User: Which surface does this nanobody cover on its target, a FAS1 domain of mouse Stabilin-1?

Target: KKTVGQILASTEVFTRFETILENCGLPSILDGPGPFTVFAPSNEAVDSLRDGRLIYLFTAGLSKLQELVRYHIYNHGQLTVEKLISKGRVLTMANQVLTVNISEGGRILLGPGGIPVRRVDVPAANGVIHMLEGIL

Starting nanobody: QVQLVESGGGLVQAGGSLRLSCAASGRTSNILAMGWYRQAPGKQRELVAAILAADITNYGDFVKGRFTISRGNAKNTVYLQMNSLSVEDTAVYYCAALAKDSGTLIINDPSSYDYWGQGTQVTVSS

Predicted starting complex, target first:
Amino acid sequence: KKTVGQILASTEVFTRFETILENCGLPSILDGPGPFTVFAPSNEAVDSLRDGRLIYLFTAGLSKLQELVRYHIYNHGQLTVEKLISKGRVLTMANQVLTVNISEGGRILLGPGGIPVRRVDVPAANGVIHMLEGIL
Amino acid sequence: QVQLVESGGGLVQAGGSLRLSCAASGRTSNILAMGWYRQAPGKQRELVAAILAADITNYGDFVKGRFTISRGNAKNTVYLQMNSLSVEDTAVYYCAALAKDSGTLIINDPSSYDYWGQGTQVTVSS
């Protein structure tokens, strides 16, 4: 069974997020013991960024990229979708609160931007991955 | 590999009440939500009610507080209590389950639901 880091590195739909992880120097942390909960944007999610945000992410300096990546990681447990919904709020590795909401239309949304979750409970040896339709 | 069995449908007079049951069996750990959809002749299938983890519920707009979805003591059974029924509630009511690995995770979209019961007829007479 693959670690979160191995899944992100070997899965076609996560190649953009893996590139972001590599550029910020963090990919090896997700091979560690965890357990981690990782909110991983799909390639489509990364490619849908507008107004130069993708360019900004790769040019804003290492600290900003690391902060963004850390906001996508919960490093204190394996939170299945049931646990996420029940808690309603989690403190990410960026020391920022990530809210969990259900929209009127029945979508699971994360963060102040209302980012929809596309796939839940992708299992890893050291955690769980939830795939997003946007960047938090 | 989830089977859903509905019960509780039938004929009821307008203003009356009816309680539907749905029992799930099989690999129920993969279920994200269970709920009820209905389909009247000539109409599209529409959400009646759904229940998720932590008993969070979602209702179709037409329900207007008249129906309540709940989960039984056995987590694999859901109920739909229908009060103040009118002839417009006449339809086939389907139990449905949304899997965690479904292609879409939209509770109000019937295409997100992977498992369906055979349906139970509810007929409201005036």

Reply: It covers a target helix from Val81 to Ser86, a strand-and-turn segment from Ile102 to Ile108, and a loop from Arg118 to Asp121. CDR1 and CDR2 meet the helix, while CDR3 reaches all three. Structures and the effects of swaps are computed, not measured. Numbering is sequential along each chain, not by an antibody scheme, and residues are the binder's unless marked as the target's.

User: Does the I56R design gain or lose predicted affinity?

Reply: It gains predicted affinity and becomes the running best. In CDR2, Ile56 rests against target Ile85. Arginine keeps that contact and hydrogen-bonds to the same residue's backbone, so a long stem with a polar tip seems to suit this spot.

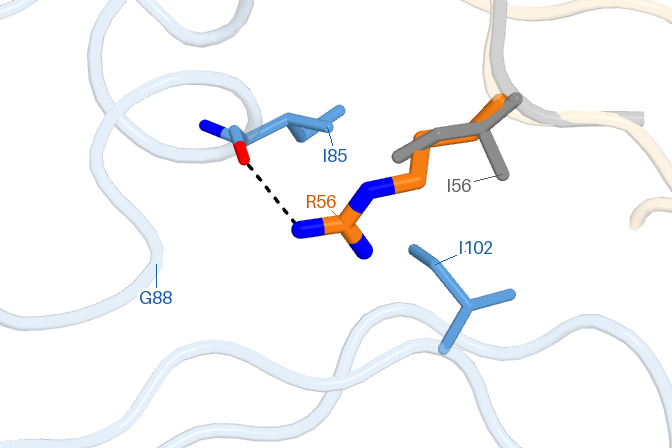
I56R beside target Ile85, Gly88 and Ile102, with the old side chain gray, the new one orange and target residues blue. Each close-up shows one of several predicted models, with close polar atoms joined by dashes; the discussion ignores those that don't recur across predictions.

User: Give me a call on A54L with N58K: keep, cut, or indifferent?

Reply: Cut; predicted binding worsens greatly. In CDR2, Ala54 sits against target Ser86, and Asn58 grazes target Glu104 and Gly106. The new design cannot be placed reliably. Leucine may crowd the helix, but neither swap is isolated.

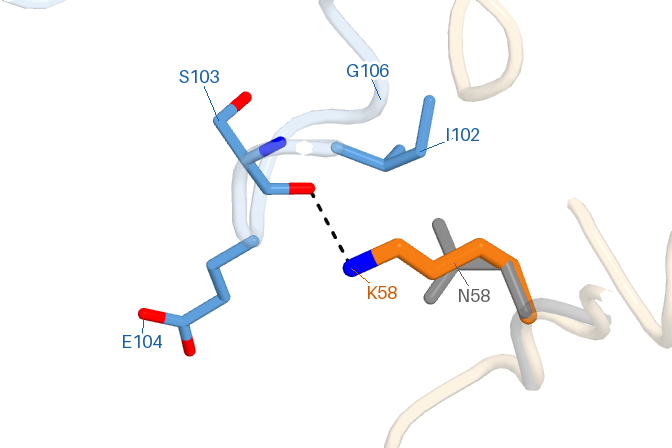
N58K beside target Ile102, Ser103, Glu104 and Gly106.

User: Will N58R with T104R let the binder engage more strongly?

Reply: Yes, more strongly in the prediction, and both join the running best. Where asparagine hardly reaches, Arg58 lies against target Ile102 and hydrogen-bonds to the backbone of target Ile102 and Ser103. Position 104 in CDR3 has no consistent contact before or after. The contacts point to Arg58, but the two effects are not separated.

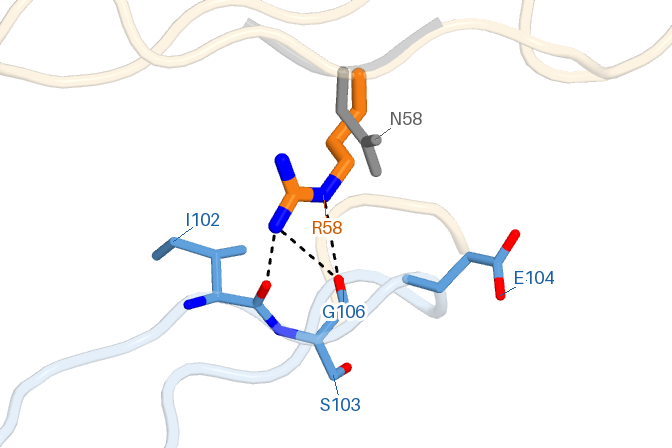
N58R beside target Ile102, Ser103, Glu104 and Gly106.

User: How do R56I, K100A and I107Y affect the thermodynamic favourability of binding?

Reply: Predicted favourability drops sharply, leaving no dependable pose. Ile56 gives up arginine's hydrogen-bonding tip. In CDR3, alanine cannot form Lys100's salt bridges to target Glu82 and Asp121, and tyrosine adds bulk where Ile107 meets target Gly106. Any of these could contribute.

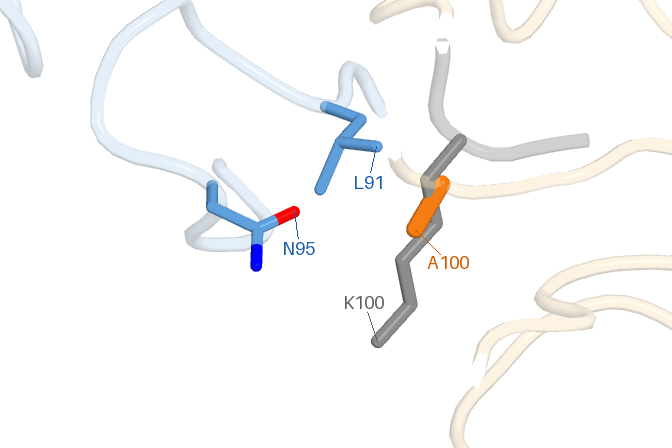
K100A near target Leu91 and Asn95, with the old binder overlaid on the new pose.

User: Tell me whether the A53Y, A54S and K100H design gains or loses affinity.

Reply: It loses much predicted affinity, and its placement is uncertain. Ala53 fits against target Glu82 and Ile85, and Ala54 against target Ser86. Tyrosine may be too large there, while histidine, shorter and mostly neutral, probably replaces lysine's salt bridges poorly.

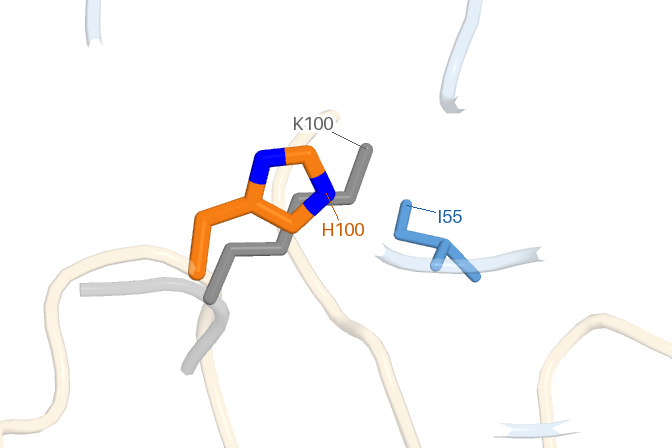
K100H near target Ile55, with the old binder overlaid on the new pose.

User: Keep, cut, or indifferent on R58Q?

Reply: Indifferent; predicted binding is flat, so Arg58 stays. Glutamine keeps the hydrogen bond to target Ser103 but releases target Ile102. New hydrogen bonds from the backbone of Asp101 and Ser102 to target Arg119 may compensate.

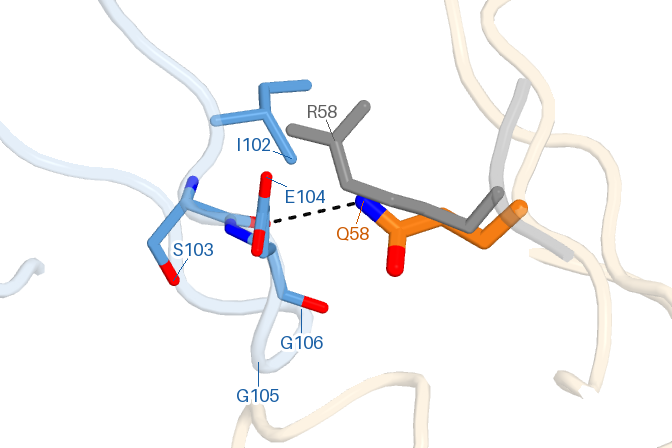
R58Q beside target Ile102 through Gly106.

User: Will L32R, A53N and K100M strengthen engagement?

Reply: No, predicted engagement is far weaker, with no trustworthy pose. Leu32 in CDR1 touches target Val81 and Ile108, greasy partners for a charged arginine. Asparagine enlarges position 53, and methionine mimics lysine's length without its charge. The blame cannot be divided.

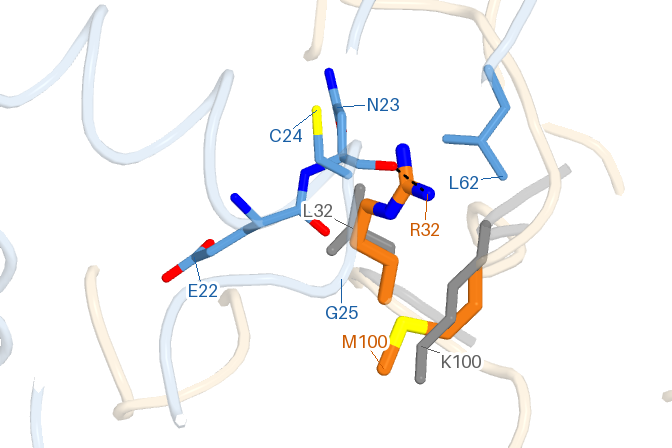
L32R and K100M near target Glu22 through Gly25 and Leu62, with the old binder overlaid on the new pose.

User: What happens to the favourability of binding with A54N and I107Y?

Reply: It is predicted to fall steeply, and no clear binding mode emerges. Both side chains grow, one facing target Ser86 and the other target Gly106, so crowding is plausible at either.

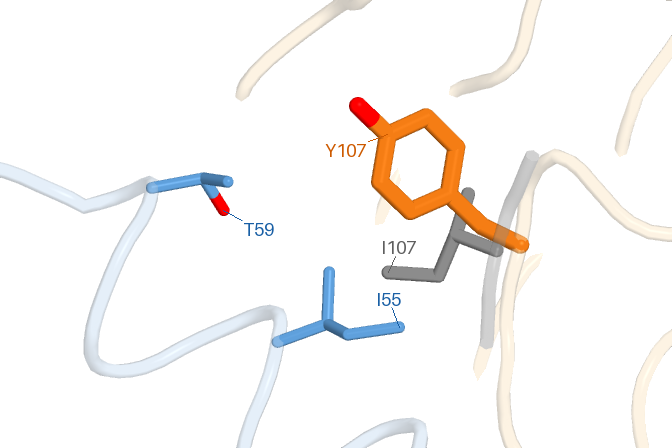
I107Y near target Ile55 and Thr59, with the old binder overlaid on the new pose.

User: Does I107N alone gain or lose affinity?

Reply: It loses predicted affinity heavily. Ile107 covers target Gly106 and shares a backbone hydrogen bond with it, whereas the asparagine design has no reliable placement. Glycine leaves the target backbone exposed, and a hydrophobic side chain probably lies against it better than a polar amide.

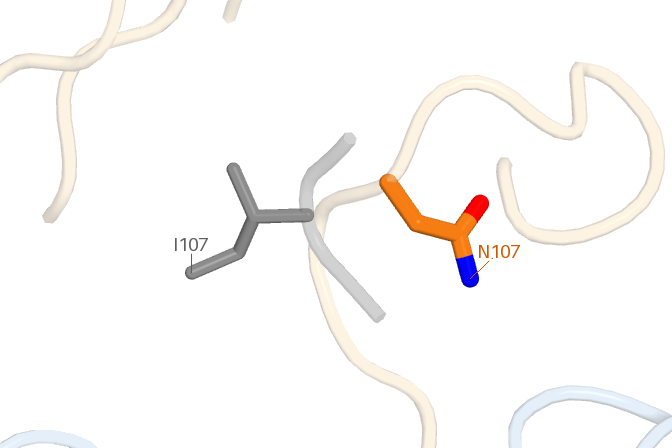
I107N, with the old binder overlaid on the new pose.

User: What is your call on R58F?

Reply: Indifferent; modelled binding is about level, and the running best stands. Phenylalanine trades arginine's hydrogen bonds for packing against target Ile102 and Gly106. Position 58 apparently accepts quite different chemistries.

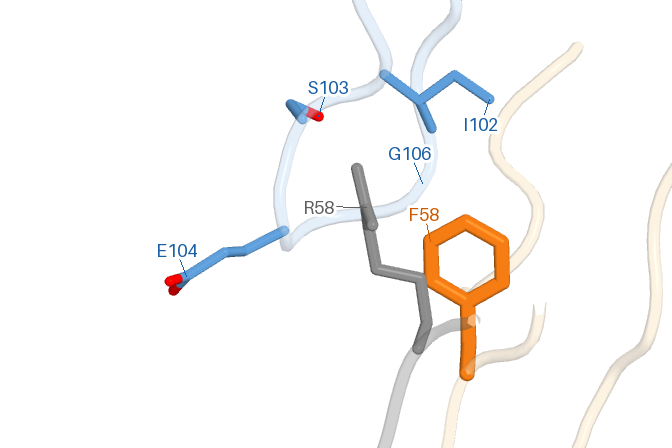
R58F beside target Ile102, Ser103, Glu104 and Gly106.

User: Will A54G, R56I and L105I make the binder hold more strongly?

Reply: No, far less strongly, by prediction. Gly54 loses target Ser86 and only brushes target Ile85. Ile56 leaves target Ile85 for Ile102, without a hydrogen bond. In CDR3, position 105 keeps target Arg118 but exchanges target Arg119 for Val120. A looser grip on the helix may explain the loss.

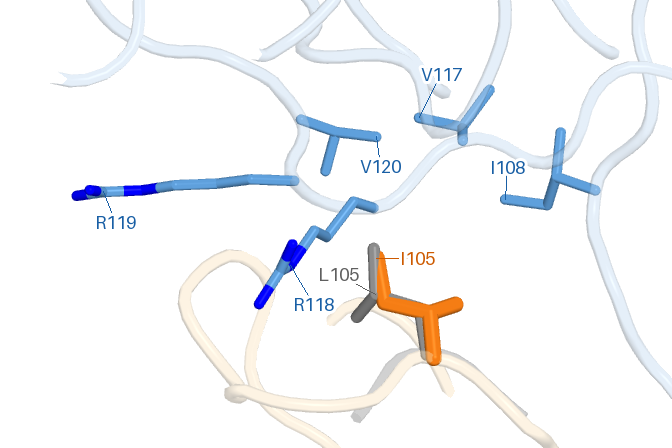
L105I beside target Ile108 and Val117 through Val120.

User: How is binding favourability affected by R56I with I106N?

Reply: Computed favourability goes far down, and the pose becomes uncertain. The swaps remove Arg56's bond to target Ile85 and the hydrophobic side chain that Ile106, in CDR3, lays against target Arg107. Either loss could matter.

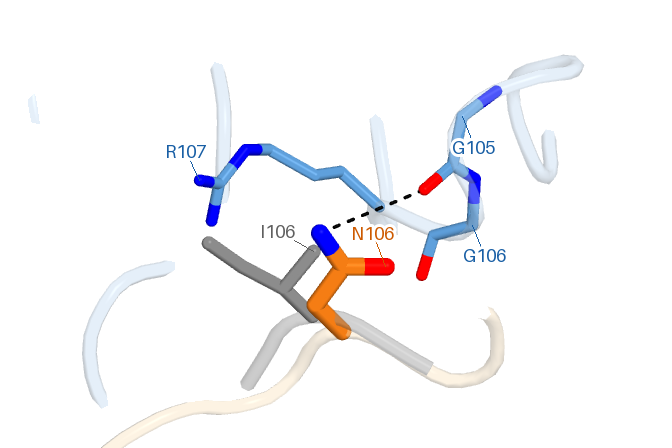
I106N beside target Gly105, Gly106 and Arg107.

User: Tell me whether R56F with L105M gains or loses affinity.

Reply: It loses a great deal of predicted affinity. Phe56 touches target Ile102 instead of bonding to target Ile85. Met105 reaches target Val120 but abandons leucine's partners, target Arg118 and Arg119. A new salt bridge from Lys75 to target Glu82 apparently cannot compensate.

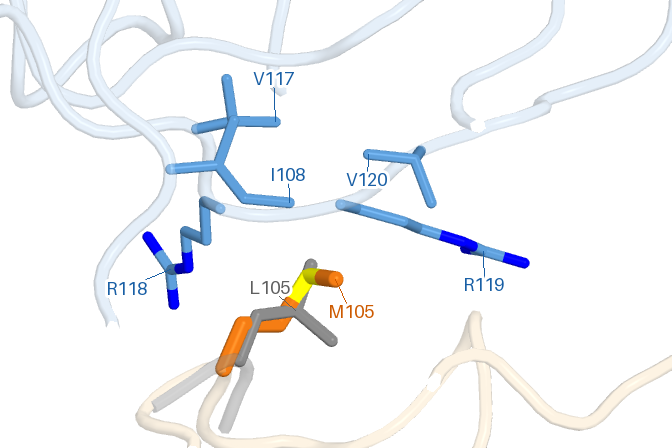
L105M beside target Ile108 and Val117 through Val120.

User: Keep, cut, or indifferent on I31R, R56K and L105E?

Reply: Cut; predicted binding is much worse, with no convincing pose. Ile31 in CDR1 only skims target Glu82, and lysine may not reproduce Arg56's hydrogen bond. Glutamate looks complementary to target Arg118 and Arg119, but Leu105 may be using their nonpolar stems.

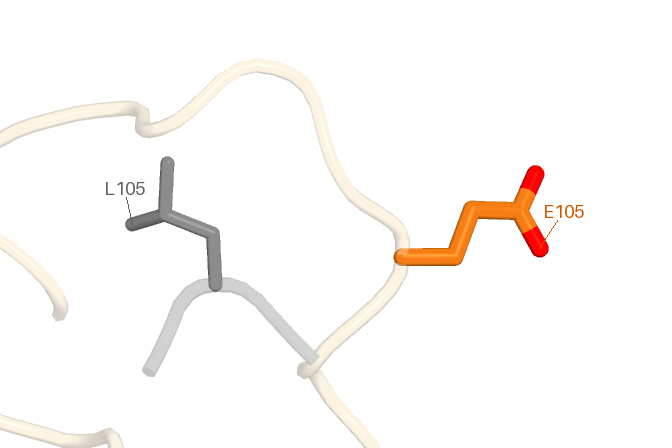
L105E, with the old binder overlaid on the new pose.

User: Will L32Y, A53R and I106Q tighten engagement?

Reply: No, it is expected to be far weaker, and the binder's position is unresolved. Larger side chains at 32 and 53 may crowd the target helix, while glutamine makes the contact with target Arg107 more polar.

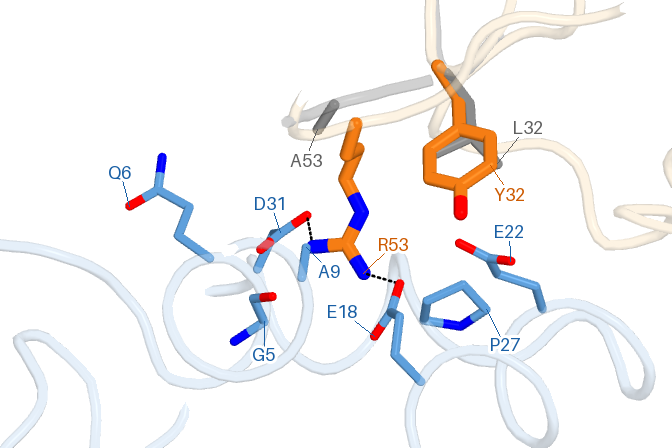
A53R and L32Y near target residues including Gln6, Glu18 and Glu22, with the old binder overlaid on the new pose.

User: How does favourability respond to I106L with N108D?

Reply: It goes down sharply in the prediction. Leu106 still touches target Arg107. In CDR3, Asp108 stays against target Gly105 but loses asparagine's hydrogen bond to the backbone of target Glu104. Aspartate's side chain cannot donate that bond and brings negative charge near a glutamate, a plausible cause, though I106L may contribute.

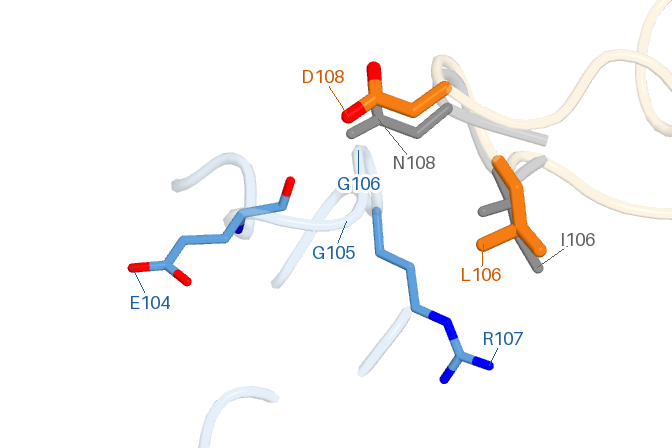
N108D and I106L beside target Glu104 through Arg107.

User: Does the R58Q, A99S and D114N design gain or lose affinity?

Reply: It gains predicted affinity, and all three enter the running best. Gln58 keeps the bond to target Ser103 and lets go of target Ile102. CDR3 positions 99 and 114 make no lasting target contact before or after. Since R58Q alone is neutral, the gain presumably involves one or both of the others, but the contacts do not explain it.

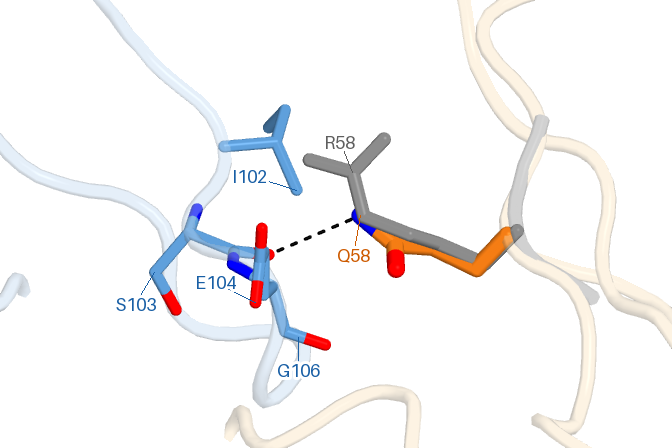
R58Q beside target Ile102, Ser103, Glu104 and Gly106.

User: Give me a call on I107S.

Reply: Cut; predicted binding worsens. Serine preserves the backbone hydrogen bond with target Gly106 but loses the packing, and Asn108 loses its bond to target Glu104. Like I107N, this suggests that isoleucine's side chain itself matters.

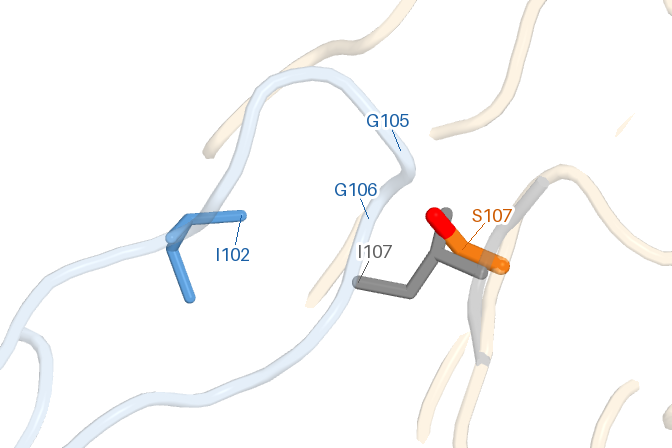
I107S beside target Ile102, Gly105 and Gly106.

User: Will N108S let the binder engage more strongly?

Reply: No, less strongly as modelled, so Asn108 stays. Serine still touches target Gly105 and gains two hydrogen bonds to it, but loses the one to target Glu104. Ala53 and Arg56 also stop packing against target Ile85. Extra hydrogen bonds seemingly do not repay those losses.

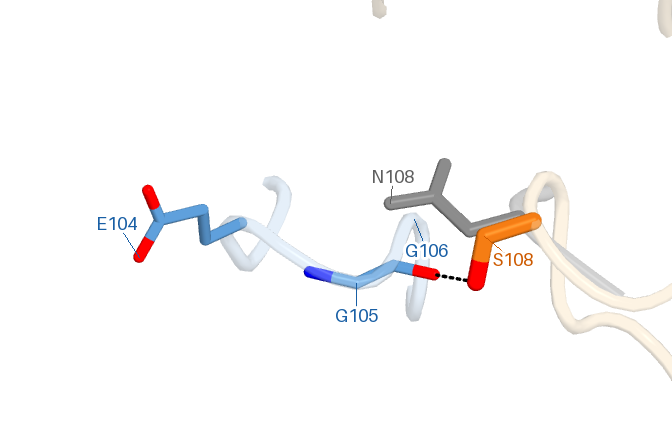
N108S beside target Glu104, Gly105 and Gly106.

User: Which design is best overall, and what does this target want?

Reply: The best carries I56R, N58Q, A99S, T104R and D114N. It has a confidently modelled interface and is predicted to bind far better than the start.

Its sequence: QVQLVESGGGLVQAGGSLRLSCAASGRTSNILAMGWYRQAPGKQRELVAAILAADRTQYGDFVKGRFTISRGNAKNTVYLQMNSLSVEDTAVYYCAALSKDSGRLIINDPSSYNYWGQGTQVTVSS

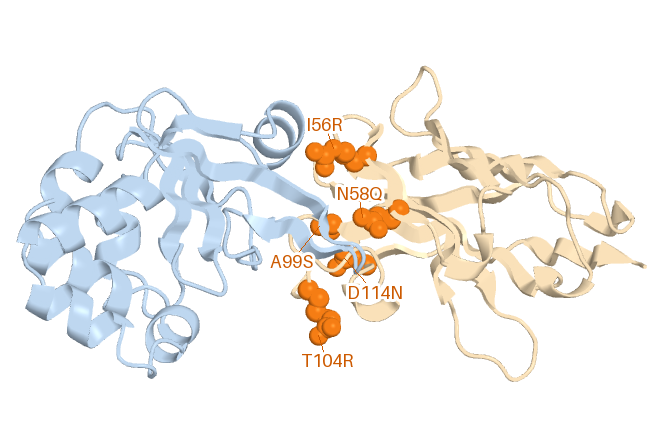
The whole final complex, with the target pale blue, the binder pale orange and side chains that differ from the start as orange spheres.

Single swaps give the clearest guidance. The predictions favour arginine at 56 against target Ile85, although its hydrogen bond is absent from the final model. They also favour hydrophobic isoleucine at 107 over target Gly106, and asparagine at 108 bonding to the backbone of target Glu104. Position 58 accepts arginine, glutamine or phenylalanine.

Combined swaps support the rest less directly. The predictions favour a positive Lys100 between target Glu82 and Asp121, small alanines at 53 and 54 against the helix, and aliphatic side chains at 32, 105 and 106, facing target Val81, the Arg118 loop and Arg107 respectively. They argue against adding bulk at 53 and 54, neutralising Lys100, putting serine or aspartate at 108, and making the hydrophobic stretch from 105 to 107 polar.